The binder covers an exposed β-strand and the neighboring helices and loops of its target, an acyl-coenzyme A thioesterase PaaI-like protein from Solirubrobacter. Every structure and binding outcome described here is computed, not measured.

Target sequence: MRIEDHIVVPLDQTFDARYGLEYLEPTRARVTVTPAVLGADGTVQSGVYAAMAESIASTGTAVEVLPNGFIASGLNNSTHVVGAVREGALEAVATCRARGETEWLWDVEIGPPGGPVSAIATVAIAVRPKRV

Starting minibinder, 69 residues: MKRYLRAELYDENGNLLQTVNMSTTSPDVKKMAKEPITIYHGVQYLDGYVKKIKVYYRDEDGEWKEIKI

This is the structural model for those sequences.
Amino acid sequence: MRIEDHIVVPLDQTFDARYGLEYLEPTRARVTVTPAVLGADGTVQSGVYAAMAESIASTGTAVEVLPNGFIASGLNNSTHVVGAVREGALEAVATCRARGETEWLWDVEIGPPGGPVSAIATVAIAVRPKRV
Amino acid sequence: MKRYLRAELYDENGNLLQTVNMSTTSPDVKKMAKEPITIYHGVQYLDGYVKKIKVYYRDEDGEWKEIKI
């Protein structure tokens, strides 16, 4: 079973498309900073960081578990913004810290390519058998 | 100064599906709470049956207060 067999909504119509998420690899993605992702203070809205972290942790889990008849769904997302970004791009990279039987745990770092980390997240992804 | 926000995502039966916690240095956490967290969760992984979102912020006394959305 492949991840594309689970796509219900065209990818260009998803929430990730609305803030411009671009996958480079299943656990590495980028967003170009446009006015659409800025909050009122002119910095990237914190929800964008949480969305990036959720997406790449979930995708990283799904690509490994779907072939075995399991599905992935978000369980917990703790995202902390530690730096302001006003322009350029954001790159998010997820590292899996634990692959439990029913729960995978990811650390995600997000920030300008080559620059300092602007957000840090811990994302827990539930892993369970696909219902038939 | 860090500000804290929590969103709880529920299915149609009232089961808690996911908790999202965010901290930010943004000055207005209540404006942040209007982001449609449900959308990114529900469409990514095919099993997101999110029907209700409860959003909270942490006030200066450390108490969690619900924001109506």

The binder's second strand pairs with the target strand, with T19, N21 and S23 forming backbone hydrogen bonds to target L75, N77, T79 and V81. Binder Q18 hydrogen bonds to target E54, and binder M22 rests against target S46 and A50. From the binder's helix, E35 meets target Q45, Y40 meets target F15, and Y45 reaches target S55, S58 and A62. Each variant is made from, and compared with, the incumbent, the best design so far.

## Variant 1: V20I/I39L

Modeling suggests that the binder retains its affinity with V20I/I39L. On the strand, I20 lies against target N77 as valine does. On the helix, L39 turns a marginal contact with target F15 into a fuller one, while binder M22 also reaches target G47. The added packing brings no evident benefit, and neither mutation is kept.

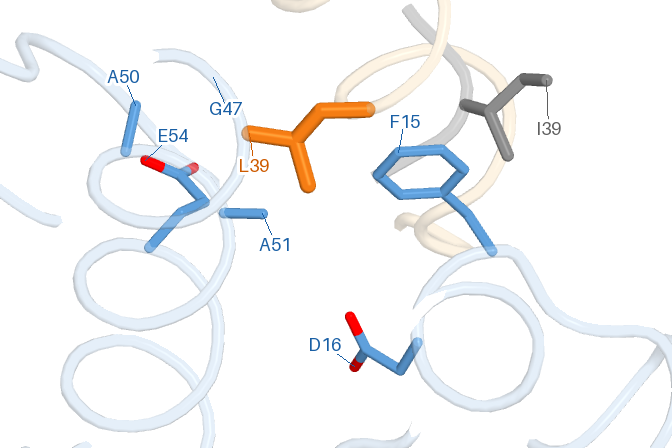
I39L beside target F15, A51 and E54, with the old binder overlaid on the new pose (old side chain gray, new one orange, target residues blue). Here and below, any dashes link polar atoms that lie close in one sampled model; the text counts only contacts that most of the models share.

## Variant 2: S23T/M32Y

The S23T/M32Y variant is predicted to bind less strongly than the incumbent and is discarded. Binder S23 pairs with target T79 and V81 and hydrogen bonds to H80, while helix residue M32 only grazes target S46. The variant cannot be placed reliably on the target. Threonine's extra methyl or tyrosine's ring may crowd the interface, but their effects cannot be separated.

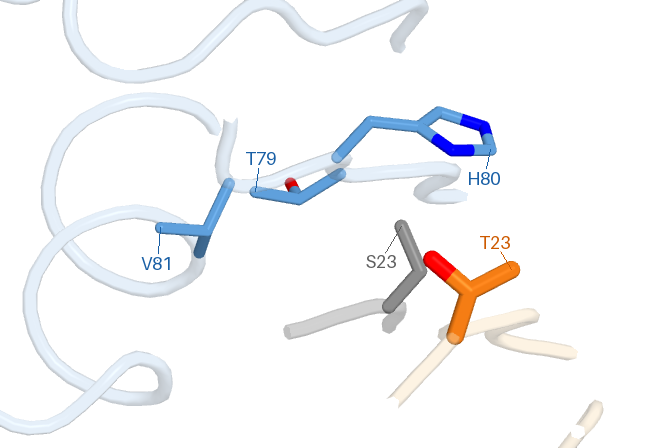
S23T with target T79, H80 and V81.

## Variant 3: Q18M/N21D

With Q18M/N21D, predicted binding ranks alongside that of the incumbent, which stays. M18 keeps the packing against target G74 and L75 and touches E54 without the hydrogen bond. D21 preserves the strand pairing, and both it and binder T19 gain hydrogen bonds to target N76. These polar gains may offset the loss.

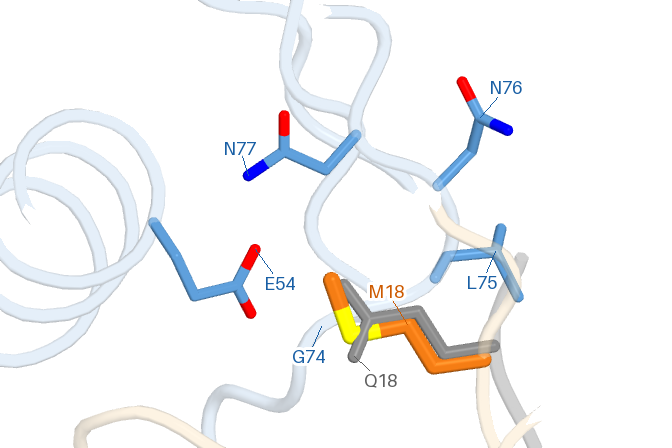
Q18M with target E54, G74 and L75.

## Variant 4: M32S

The computed effect of M32S on binding is neutral, and it is not carried forward. The binder shifts, and serine brushes target Q45 and S46 where methionine brushes only S46. The long nonpolar side chain appears to contribute little at this helix position.

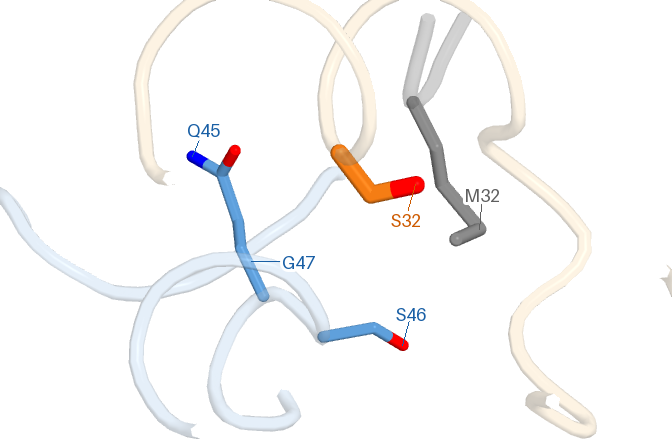
M32S with target Q45, S46 and G47.

## Variant 5: Q18A/T19H/D47Q

Q18A/T19H/D47Q amounts to a predicted loss for binding and is dropped. In the incumbent, Q18 contacts target E54, G74 and L75, T19 pairs with target L75 and N77, and helix residue D47 has no consistent partner. No dependable bound structure emerges for the variant. Alanine removes the amide that bonds to E54, and histidine replaces a good strand former, but no single mutation can be blamed.

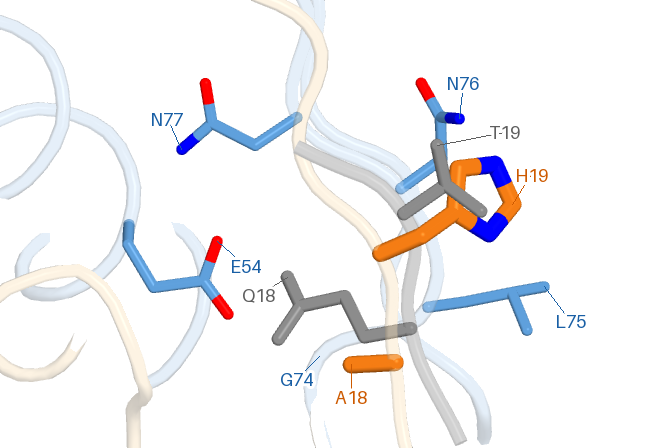
T19H and Q18A with target E54, G74, L75, N76 and N77.

## Variant 6: L46T

Modeling suggests that the binder loses affinity with L46T, so leucine stays. This helix residue makes no stable contact with the target, and the variant's placement is uncertain, leaving the loss unexplained by contacts. A small β-branched residue may weaken the helix or the binder's own packing.

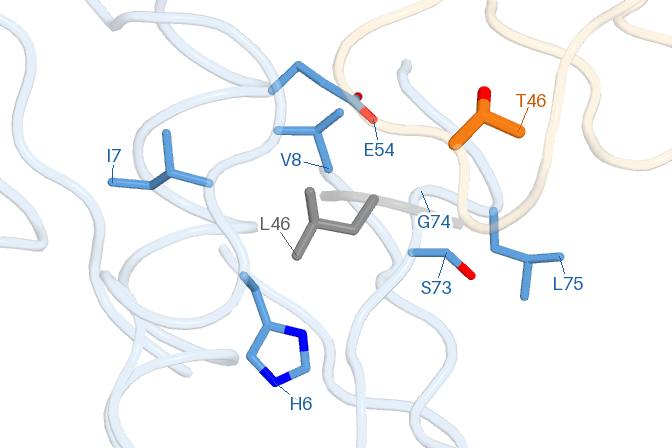
L46T, overlaid on the earlier pose, with target H6, I7, V8, E54 and L75.

## Variant 7: I39T

The I39T variant is predicted to bind about as strongly as the incumbent and is not adopted. Threonine settles against target F15 and A51, whereas isoleucine only skims F15, and binder P36 gains contact with target G47. As in variant 1, closer contact from position 39 to F15 yields no clear advantage.

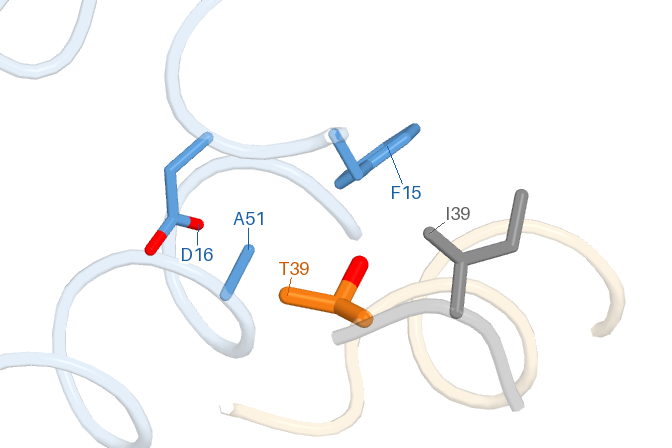
I39T with target F15, D16 and A51, the old binder overlaid on the new pose.

## Variant 8: K31E/E35F/L46Y

With K31E/E35F/L46Y, the design ranks above the incumbent in predicted binding and replaces it. All three mutations lie in the helix, and the binder repositions. E31 hydrogen bonds to the backbone of target A40, where lysine has no regular partner. F35 keeps glutamate's contact with target Q45 and adds F15 and G47, a nonpolar surface that plausibly suits an aromatic ring. Y46, like leucine, has no lasting target contact, and binder T19 gains a hydrogen bond to target N76. The credit belongs to the mutations as a set.

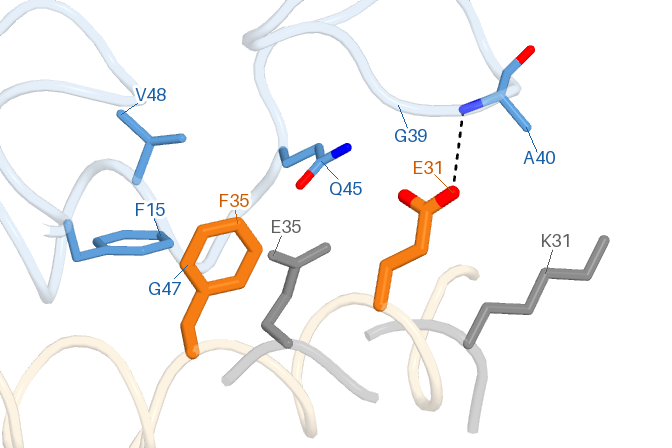
E35F and K31E with target F15, A40, Q45 and G47.

## Variant 9: E31I/Y45H

The computed effect of E31I/Y45H is strongly unfavorable, and the pair is rejected. The variant has no well-defined binding mode. Isoleucine cannot reproduce the glutamate side chain's hydrogen bonding to the backbone of target A40, which may matter. Binder Y45 no longer contacts the target consistently in the incumbent, but its replacement could also contribute.

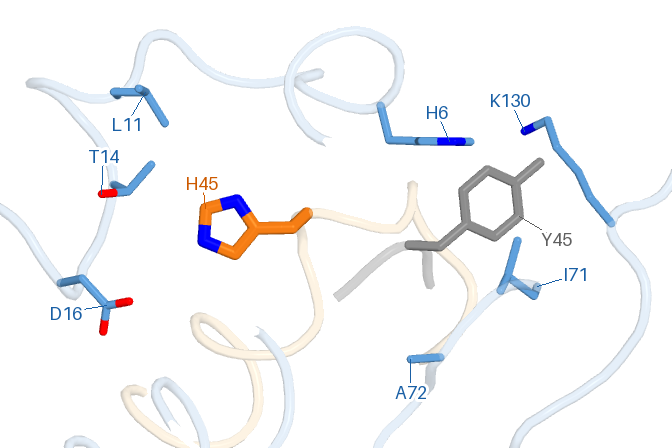
Y45H, overlaid on the earlier pose, with target H6, L11, T14 and D16.

## Variant 10: I39L

I39L represents a large predicted gain for binding and becomes the incumbent. The contacts do not explain its size: a faint contact with target A50 gives way to a faint one with E54, and binder V20 leaves target N77 as the binder shifts. Leucine, which favors helices, may let this one seat better. The same mutation is part of neutral variant 1, so its benefit may depend on the intervening helix mutations or on the absence of V20I.

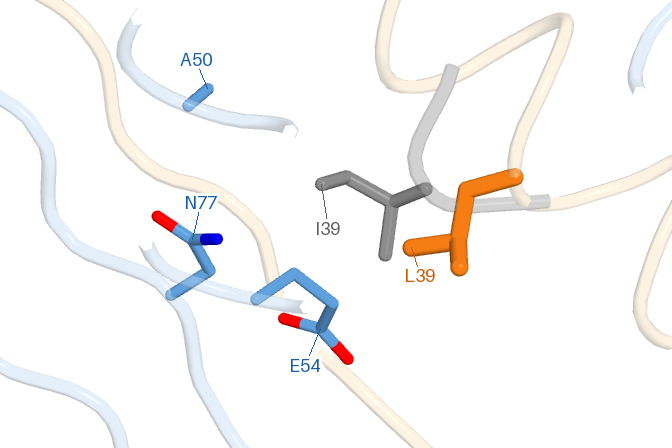
I39L with target A50, E54 and N77.

## Variant 11: K2R

Modeling suggests that the binder gains affinity with K2R, which is carried forward. Lysine in this loop scarcely reaches target V81, whereas arginine hydrogen bonds to its backbone. The guanidinium group, with its several donors, may secure this end of the paired strands, outweighing a lost contact between binder T24 and target S46.

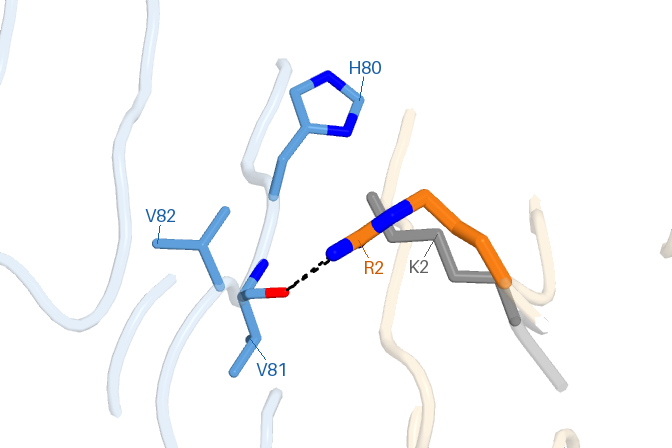
K2R with target H80, V81 and V82.

## Variant 12: Q18L

The Q18L variant is expected to bind less strongly than the incumbent and is set aside. Leucine lies against target E54, G74, L75 and N76 but cannot hydrogen bond to E54. Binder T19 also loses its bond to target N76, and binder E31 its contact with target Q45. Methionine forfeits the E54 bond in neutral variant 3, so leucine's branched shape or these secondary losses may share responsibility.

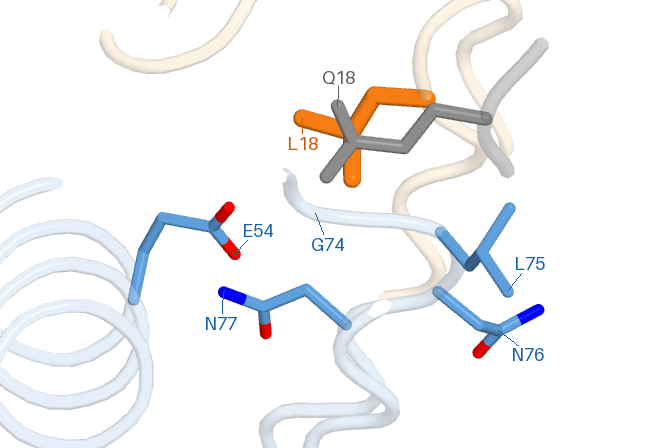
Q18L with target E54, G74, L75 and N76.

## Variant 13: T19N

With T19N, predicted binding is level with that of the incumbent, and threonine stays. Asparagine preserves the backbone pairing with target L75 and N77 and the hydrogen bond to N76, against which it also packs. Binder T24 regains target S46. Either small polar residue seems adequate here.

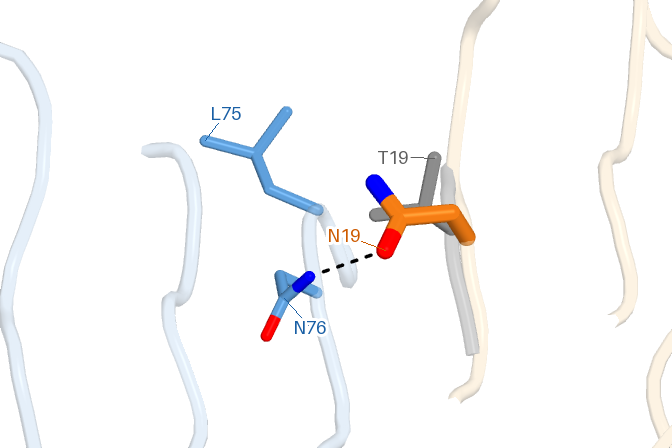
T19N with target L75 and N76.

## Variant 14: K34L/Y45L

The computed effect of K34L/Y45L is neutral, leaving the incumbent unchanged. Binder position 34 trades a hydrogen bond to target Q45 for nonpolar contacts with Y19, V48 and A51. L45 remains peripheral, grazing target V8 and T14 as well as the V9 that tyrosine grazes. The binder shifts, and its E31 recovers the bond to target A40. The exchanges may roughly cancel.

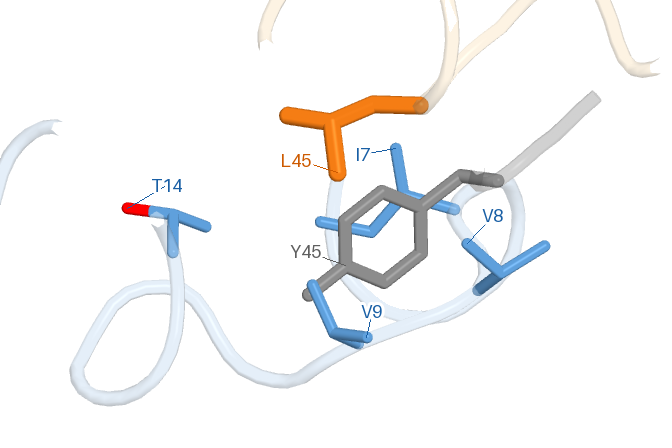
Y45L with target V8, V9 and T14, the old binder overlaid on the new pose.

## Variant 15: K34V/T38E

K34V/T38E is a predicted gain for binding, and both helix mutations are kept. V34 gives up lysine's hydrogen bond to target Q45 and rests against F15. E38 retains threonine's contact with target F15 and adds a salt bridge to target R18. Binder E31 moves from target Q45 to G39 and the A40 backbone, and binder T24 meets target S46. Covering an aromatic ring while pairing a nearby charge plausibly helps, although neither mutation is tested alone.

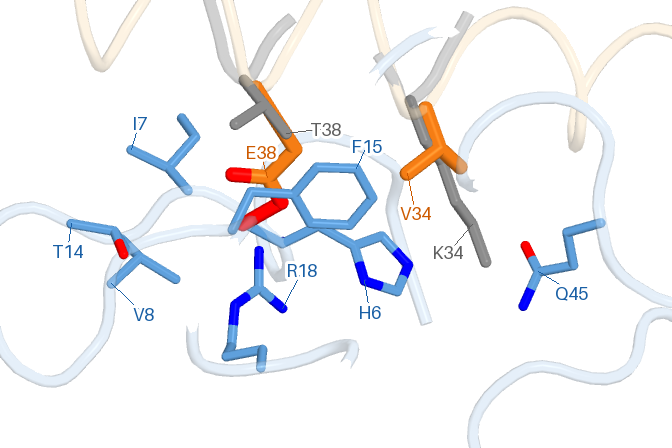
T38E and K34V with target F15, R18 and Q45.

## Variant 16: Q18D

Modeling suggests that the binder loses much of its affinity with Q18D, so glutamine stays. Aspartate leaves target E54, G74 and L75 for a salt bridge with target R128. The binder is displaced, and its E31, L39 and Y45 lose target G39, E54 and V9, respectively. Repulsion from E54 may drive a rearrangement that the new salt bridge cannot repay.

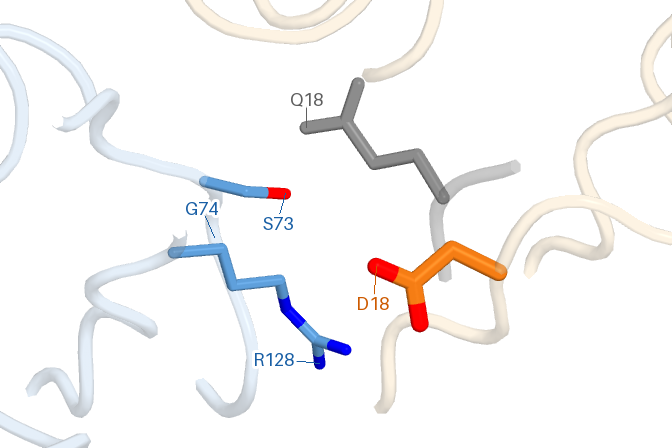
Q18D with target S73, G74 and R128, the old binder overlaid on the new pose.

## The resulting design and its interface

The best design is variant 15, which carries K2R/K31E/K34V/E35F/T38E/I39L/L46Y. Its interface is modeled with confidence, and it is predicted to bind far better than the starting design.

Final sequence: MRRYLRAELYDENGNLLQTVNMSTTSPDVKEMAVFPIELYHGVQYYDGYVKKIKVYYRDEDGEWKEIKI

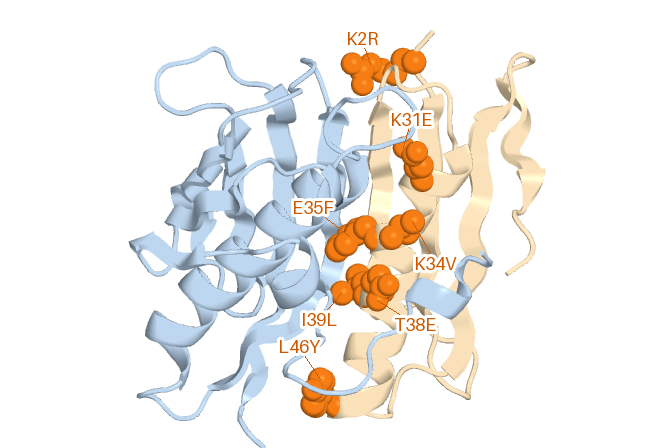
The final complex, with the target pale blue, the binder pale orange and side chains that differ from the start as orange spheres.

The predictions favor a binder strand that pairs with target L75 through V81, using small polar residues at binder positions 19, 21 and 23, with M22 and T24 packing alongside. Glutamine is preferred at binder position 18, where it bonds to target E54, and arginine at position 2, where it reaches the backbone of target V81.

On the binder's helix, they favor leucine at position 39 and a combination of nonpolar and acidic residues: V34 and F35 against target F15, E38 paired with target R18, and E31 bonded to the backbone of target A40. Support for that combination comes from grouped mutations. Binder Y45 and Y46 finish against target V9 and L11.

The predictions argue against leucine and especially aspartate at binder position 18, and against threonine at 46. S23T/M32Y, Q18A/T19H/D47Q and E31I/Y45H are disfavored as sets. Extra packing alone often leaves predicted binding unchanged, and even a new salt bridge can accompany a large predicted loss when established contacts are given up.